# Designing a nanobody against a DUF4760 domain-containing protein

The target is a DUF4760 domain-containing protein from Pseudomonadota: MIDDETLRLWEFGSYLVTVVGLPLAAFALWRESRAERENERKEIEQRDEETYLRLSEQYTEFVRDVLAYPELGLHPRLPAPSGLDADQAARRLLFFEMLIALFERAYILLYEEASDPQGARRWQSWADTMQQWCAREDFRDALPGLLVGEDPAFSTYILGLRVPSAATRTSG

The starting nanobody, numbered sequentially along its chain: QVQLQESGGGLVQPGGSLRLSCAASGTDLSLNFMGWYRQAPGKERELVASIWSDGTTDYAESVEGRFTISRDNVKNTLYLQMNSLKPEDTAMYYCRDILRNSWGQGTQVTVSS

The two are predicted to dock like this:
Amino acid sequence: MIDDETLRLWEFGSYLVTVVGLPLAAFALWRESRAERENERKEIEQRDEETYLRLSEQYTEFVRDVLAYPELGLHPRLPAPSGLDADQAARRLLFFEMLIALFERAYILLYEEASDPQGARRWQSWADTMQQWCAREDFRDALPGLLVGEDPAFSTYILGLRVPSAATRTSG
Amino acid sequence: QVQLQESGGGLVQPGGSLRLSCAASGTDLSLNFMGWYRQAPGKERELVASIWSDGTTDYAESVEGRFTISRDNVKNTLYLQMNSLKPEDTAMYYCRDILRNSWGQGTQVTVSS
């Protein structure tokens, strides 16, 4: 036989669980849901930063490789070298293929994010680099052949960046 | 920070002409890949005309022969000359820096009798 004191304690405990426990459980679930959403945001931000850094490292590796072949003049602001032999010209073309693969990858990963301020800064250096290379006569002339089989949107984009040579722009 | 400001929109009768202007700052139009886009009510935004860094121009089939894209490197301004306007050309017209994926705010063009 449960006495009145035990029954009242049980009723009071049940009341506490209902009035206090349910709101606390709802708050805990809400707090955990918020934490999960924030962690998802942080993971996306970290992934985006890792992608940008990986692309930058790949370009740095390209630059380091270029140092081994100074005769190819693979600096976008220098004039295209003349008088390359067949082996040198083949090597230059391979470097151009590496550049196109890297530029396409950067375009696919970064271009659509350029519409917000943070993405715009990341993209600006890549866009400027592409434009500098497209001003270089040997890269510009090779570009249609380099783009065979590449993504159509990227191909249209980079072909639109070709500028006249400095001599052509200054002639009246 | 690219900033693009369109102007020159308005109300015009069928067969009329308008010239849209896009004043650019934070970018140099002489070396840029620029375009004009339009969006009619209930439709997706579409490319109307583009001008490449080398000056090559490209036009949508629906406006070819009627519209002319050009730029003035001294004023750093992009233009769209629209001739023989039709009611179908009614839309909000946007300037875009395609190189940097930056948009202007738009100017309304309305062609009605």

Every structure and binding outcome here is a computed prediction, not a measurement.

## CDR3 and the target's Tyr111 and Asp128

The binder's Leu99 hydrogen-bonds through its backbone to the target's Trp123 and Tyr157 and rests against Ala127 and Leu161. Beside it, Arg100 forms a salt bridge with the target's Asp128. Would L99F+R100K change predicted binding?

Result: Yes, it is much weaker, and the mutant has no reliable bound structure. A rigid ring may crowd position 99, or lysine may replace arginine poorly, but the effects cannot be separated.

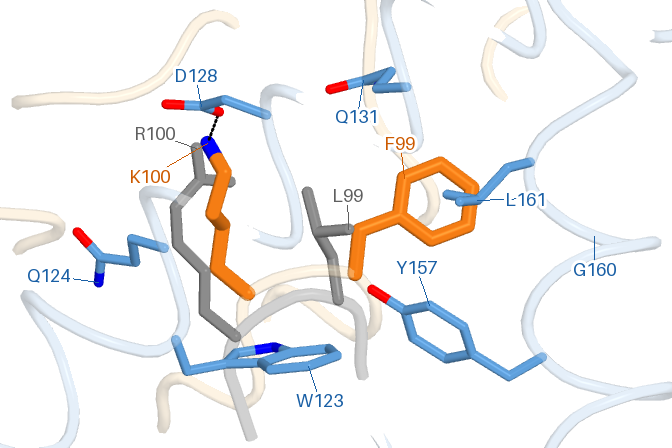
L99F+R100K near the target's Trp123, Asp128 and Tyr157, with old side chains gray, new ones orange and target residues blue. Dashes in these pictures mark polar contacts in a single prediction; the text follows the consensus of the predictions, so the two can differ.

Phe33, in CDR1, lies against the target's Tyr157, Gly160 and Leu161, while the binder's Arg96 only grazes the target's Tyr111. Does F33Y+R96K make the starting design a less effective binder in the model?

Result: No, it is predicted to be more effective, and this mutant becomes the working design. Tyr33 keeps the same partners and Lys96 gains a hydrogen bond to Tyr111, although Arg100 loses its salt bridge. The new bond is a plausible cause, but this pair alone cannot assign credit.

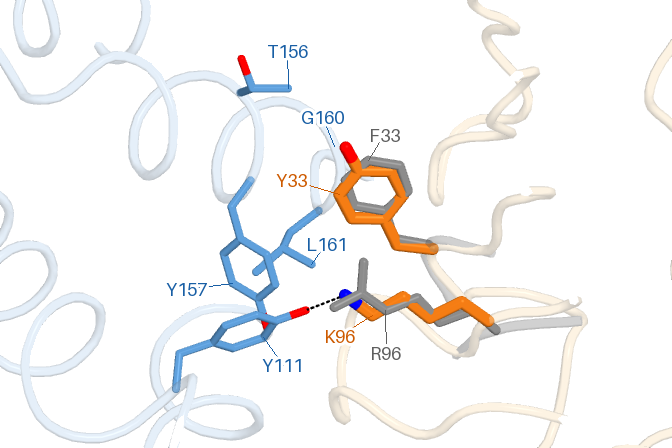
F33Y+R96K with the target's Tyr111, Tyr157, Gly160 and Leu161.

The binder's Lys96 now hydrogen-bonds to the target's Tyr111. Is predicted binding increased, decreased or unchanged by K96I?

Result: Sharply decreased, with no dependable complex. Isoleucine is short, branched and unable to form that bond, so the position probably needs a long side chain with a polar tip.

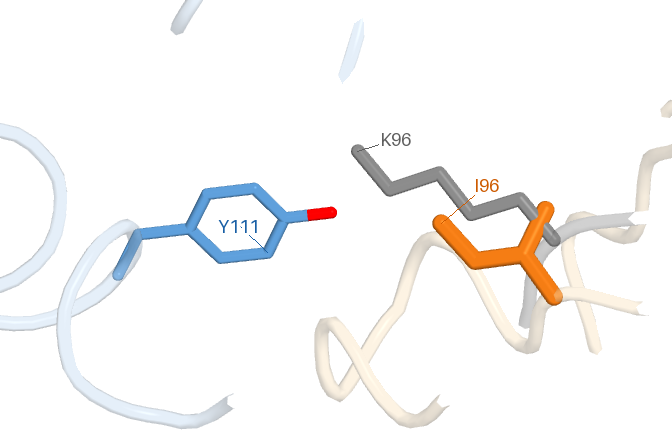
K96I beside the target's Tyr111.

In the working design, Arg100 hydrogen-bonds to the target's Gln124. Is R100Y predicted to be favourable or unfavourable for binding?

Result: Favourable, and it is carried forward. Tyr100 lies along the target's Gln124 and Ala127 and hydrogen-bonds to Asp128. Tyrosine seems to suit this helix by covering its surface with a ring while still offering the acid a polar partner.

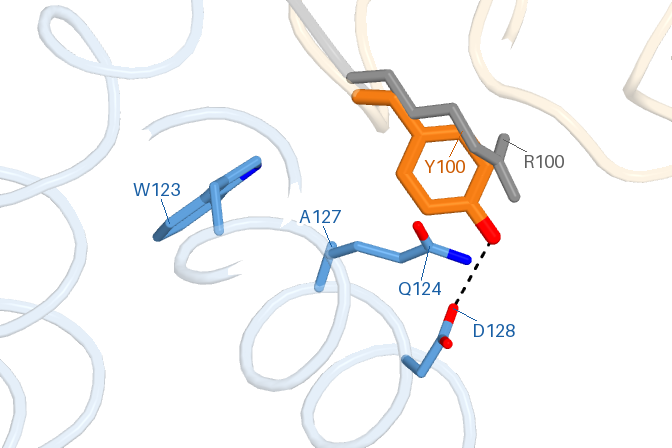
R100Y with the target's Trp123, Gln124, Ala127 and Asp128.

## CDR1, CDR2 and the surface around the target's Gly160

The backbone of Leu31, in CDR1, hydrogen-bonds to the target's Gln131. Asp54, in CDR2, pairs backbone to backbone with the target's Arg162 and touches Pro164. Does the L31S+D54L mutant lose predicted affinity?

Result: Yes, a great deal, and it cannot be placed on the target with confidence. Both hydrogen bonds use the main chain, so the original side chains may matter by shaping their loops. Either mutation could be responsible.

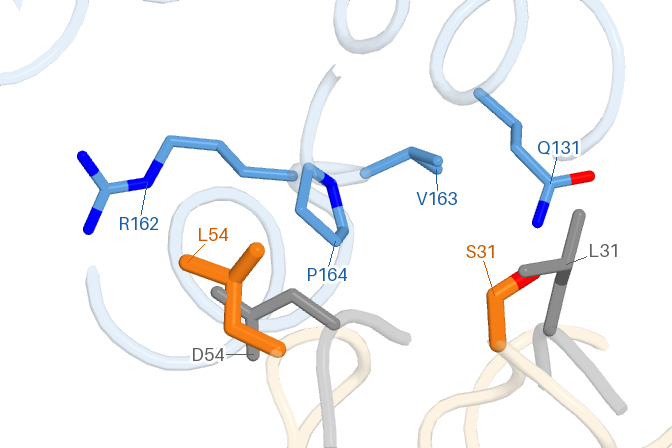
L31S+D54L with the target's Gln131, Arg162, Val163 and Pro164.

The binder's Trp52 covers the target's Leu159 and Gly160, and Tyr100 engages the target's Gln124, Ala127 and Asp128. Would W52Y+Y100R be expected to bind any differently from the working design?

Result: Yes, more weakly. Tyr52 reaches only Gly160, and Arg100 just brushes the target's Ala114, Trp123 and Gln124, though the binder's Leu99 picks up contact with the target's Gln131. Undoing the helpful R100Y probably explains some of the loss, leaving the smaller ring's share uncertain.

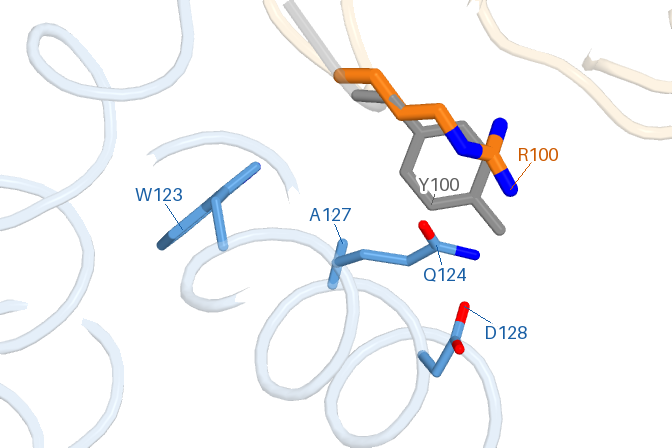
Y100R with the target's Trp123, Gln124, Ala127 and Asp128.

Ser53, in CDR2, bonds to the backbone of the target's Gly160 through both its own backbone and its side chain, and touches Leu161. Does S53T render the binder less effective in the prediction?

Result: Yes, less effective. Thr53 keeps these interactions and even adds contact with the target's Val163, so the contacts do not explain the decline. The extra methyl group may strain a tight fit.

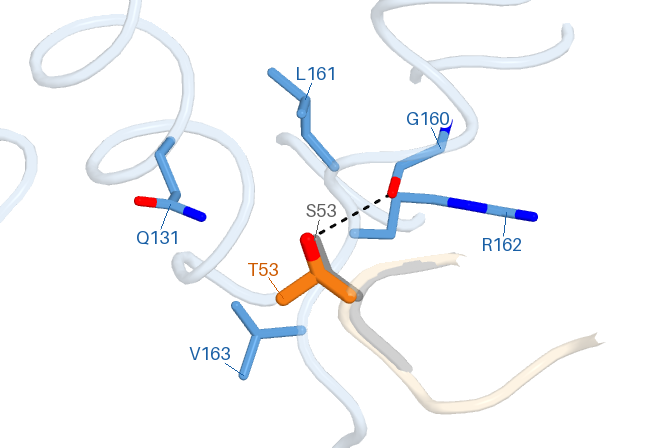
S53T with the target's Gly160, Leu161, Arg162 and Val163.

The ring of the binder's Tyr33 spans the target's Tyr157, Gly160 and Leu161. Does Y33M increase, decrease or preserve predicted binding?

Result: It decreases it. Met33 touches only Gly160, and the binder's Lys96 loses its bond to the target's Tyr111. A flat ring likely covers this patch better than a flexible chain, and may also steady nearby binder residues.

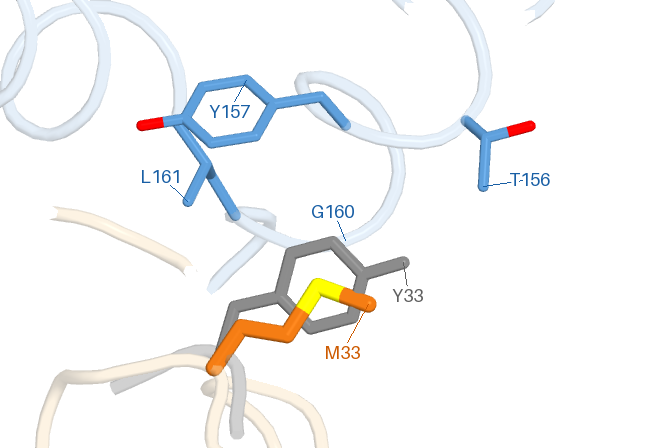
Y33M with the target's Thr156, Tyr157, Gly160 and Leu161.

## The target's backbone at Tyr111 and Gly160–Arg162

Asn101, in CDR3, hydrogen-bonds to the backbone of the target's Tyr111 and nestles against that residue and Ala114. Does the model find N101D favourable or unfavourable for binding?

Result: Strongly unfavourable, with no convincing bound arrangement. Aspartate has nearly the same shape but lacks the amide that can donate a hydrogen bond. It would also bring negative charge near the target's Glu112, a possible further penalty.

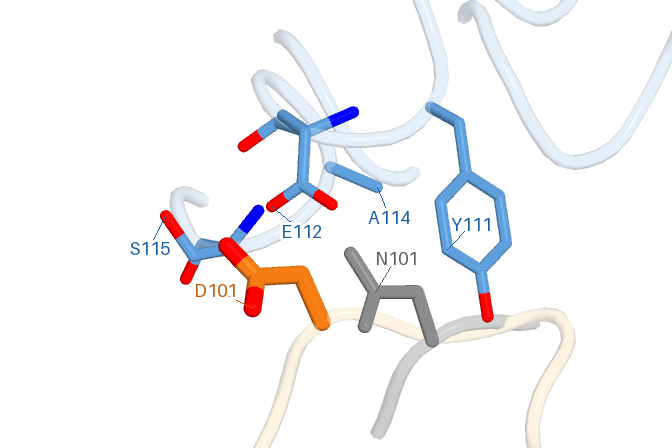
N101D laid onto the working design's pose, near the target's Tyr111, Glu112 and Ala114.

The binder's Asp54 makes its backbone bond to the target's Arg162 and sits against Pro164. Is the D54M mutant predicted to lose affinity?

Result: Yes, heavily, and no trustworthy complex emerges. Aspartate often stabilises tight turns, and its charge may complement Arg162. Methionine offers neither benefit, nor does the leucine tried earlier.

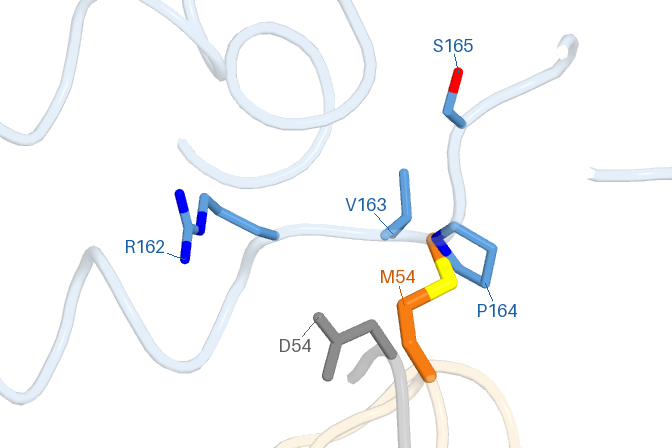
D54M laid onto the working design's pose, near the target's Arg162, Val163 and Pro164.

The binder's Tyr33 rests on the target's Tyr157, Gly160 and Leu161. Would Y33F alter the computed binding?

Result: No, it is essentially the same, and the working design keeps Tyr33. Phenylalanine touches the same residues, so the ring appears to matter and the hydroxyl little. This also points to R96K as the likely source of the earlier F33Y+R96K gain.

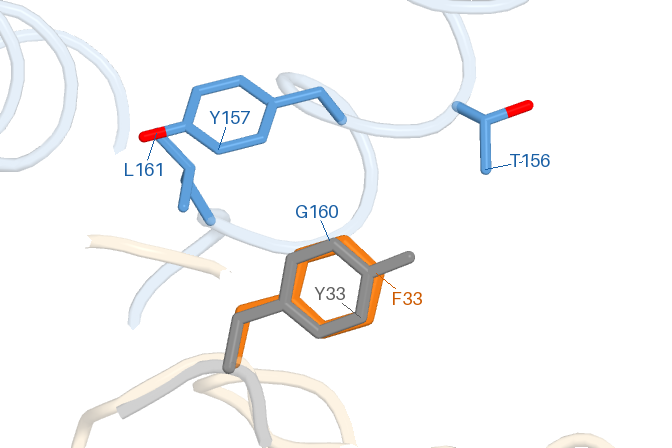
Y33F with the target's Thr156, Tyr157, Gly160 and Leu161.

The binder's Ser53 and Asn101 hydrogen-bond to the target's backbone at Gly160 and Tyr111, respectively. Is S53V+N101S predicted to make the binder less effective?

Result: Yes, far less, and its placement on the target becomes uncertain. Valine has no hydroxyl and branches like the unfavourable threonine, while serine may be too short to replace asparagine. Either or both could account for the loss.

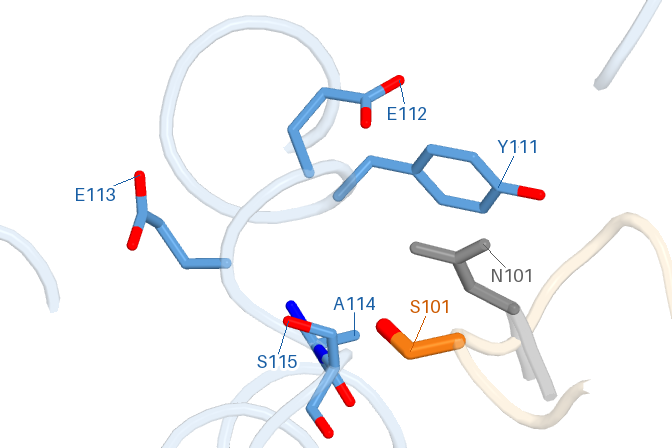
N101S laid onto the working design's pose, near the target's Tyr111, Glu112 and Ala114.

## Around the target's Tyr157 and Gln131

The binder's Ile98 bonds through its backbone to the target's Tyr111 and leans on Tyr157, which the binder's Tyr33 also touches along with Gly160 and Leu161. Does predicted binding rise, fall or hold with Y33T+I98L?

Result: It falls steeply, leaving no reliable bound model. Losing the ring at 33 is a likely contributor, given the methionine result. Leucine's different branching might also disturb the fit against Tyr157, but it is not tested alone.

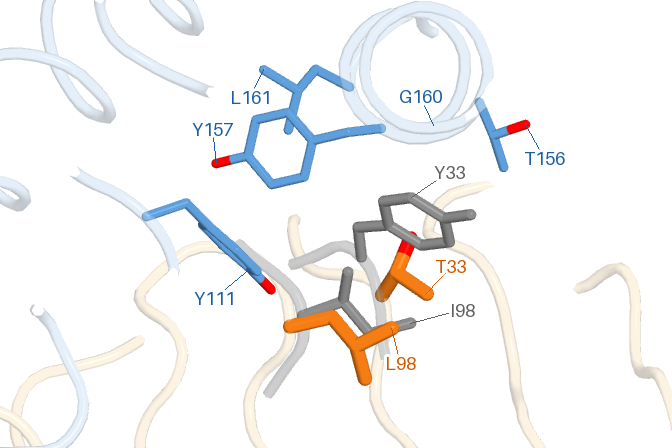
Y33T+I98L with the target's Tyr111, Tyr157, Gly160 and Leu161.

The binder's Leu99 has backbone bonds to the target's Trp123 and Tyr157 and nonpolar contact with Ala127 and Leu161. Is L99R expected to help or hinder binding?

Result: It helps, and joins the working design. Arg99 keeps the backbone bonds and the Leu161 contact, gives up Ala127 and adds a hydrogen bond to the target's Gln131. Its neighbour Tyr100 also settles against Asp128. Arginine's flexible carbon stem probably stands in for leucine while its tip reaches a polar partner.

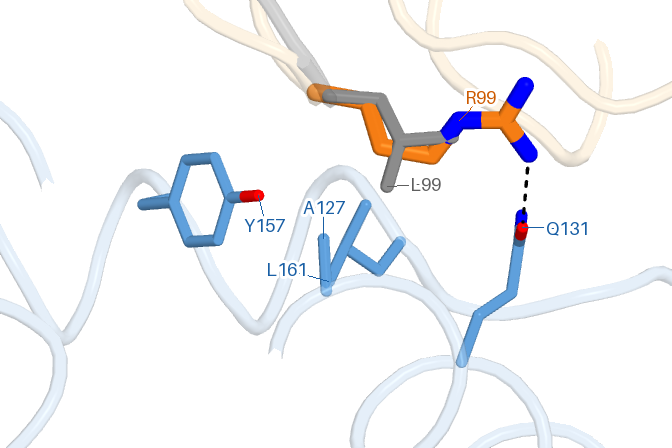
L99R with the target's Ala127, Gln131, Tyr157 and Leu161.

The binder's Leu31 also meets the target's Gln131, through a backbone hydrogen bond. Does the L31R mutant lose affinity in the model?

Result: Yes, a large amount, and no credible complex is predicted. A backbone bond alone does not explain this sensitivity. Leucine may hold CDR1 in shape through nonpolar packing, which would also fit the loss seen when serine was tried in a pair.

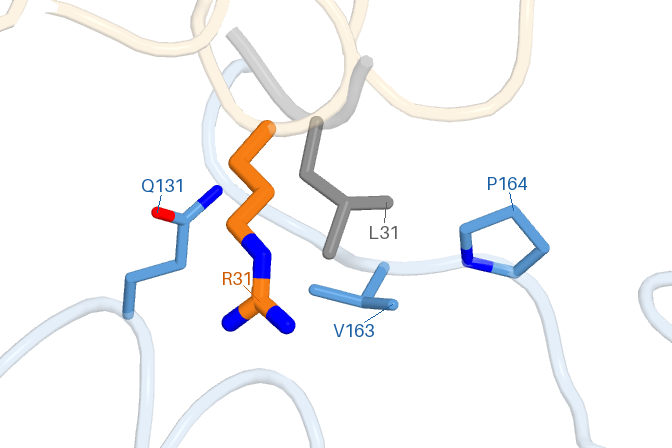
L31R laid onto the working design's pose, near the target's Gln131, Val163 and Pro164.

## The whole interface

The best design carries F33Y+R96K+L99R+R100Y. It is predicted to bind far better than the start, with a confidently modelled interface.

Its sequence is: QVQLQESGGGLVQPGGSLRLSCAASGTDLSLNYMGWYRQAPGKERELVASIWSDGTTDYAESVEGRFTISRDNVKNTLYLQMNSLKPEDTAMYYCKDIRYNSWGQGTQVTVSS

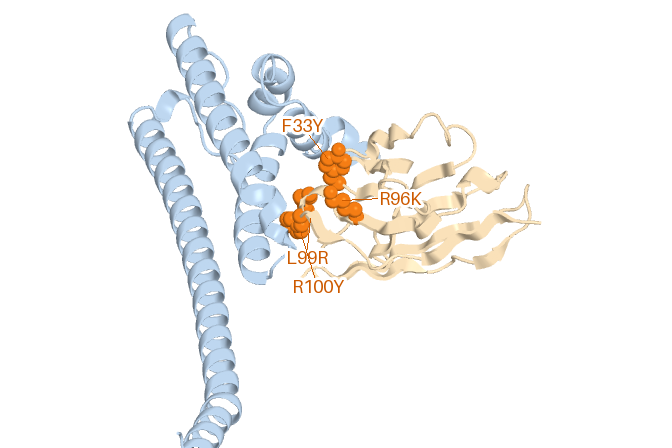
The final complex, with the target pale blue, the binder pale orange and side chains that differ from the start as orange spheres.

The predictions favour a binder that covers the target's Tyr157–Leu161 patch with aromatic rings: tyrosine or phenylalanine at 33, alongside the retained Trp52. In CDR3 they favour side chains that combine packing with a polar tip, with Arg99 reaching the target's Gln131 and Tyr100 reaching Asp128. Lysine is the preferred residue at 96, although its bond to the target's Tyr111 is not among the final model's main contacts.

They also favour keeping the residues that secure backbone hydrogen bonds: a small Ser53 at the target's Gly160, Asp54 at Arg162, a neutral Asn101 at Tyr111 and a nonpolar Leu31 by Gln131. Ile98 is a cautious keep because, like Trp52, it changes only in a pair. The changes to avoid, by these predictions, are losing the ring at 33, branching at 53 or 96, hydrophobic replacements at 54, arginine at 31 and an acid at 101.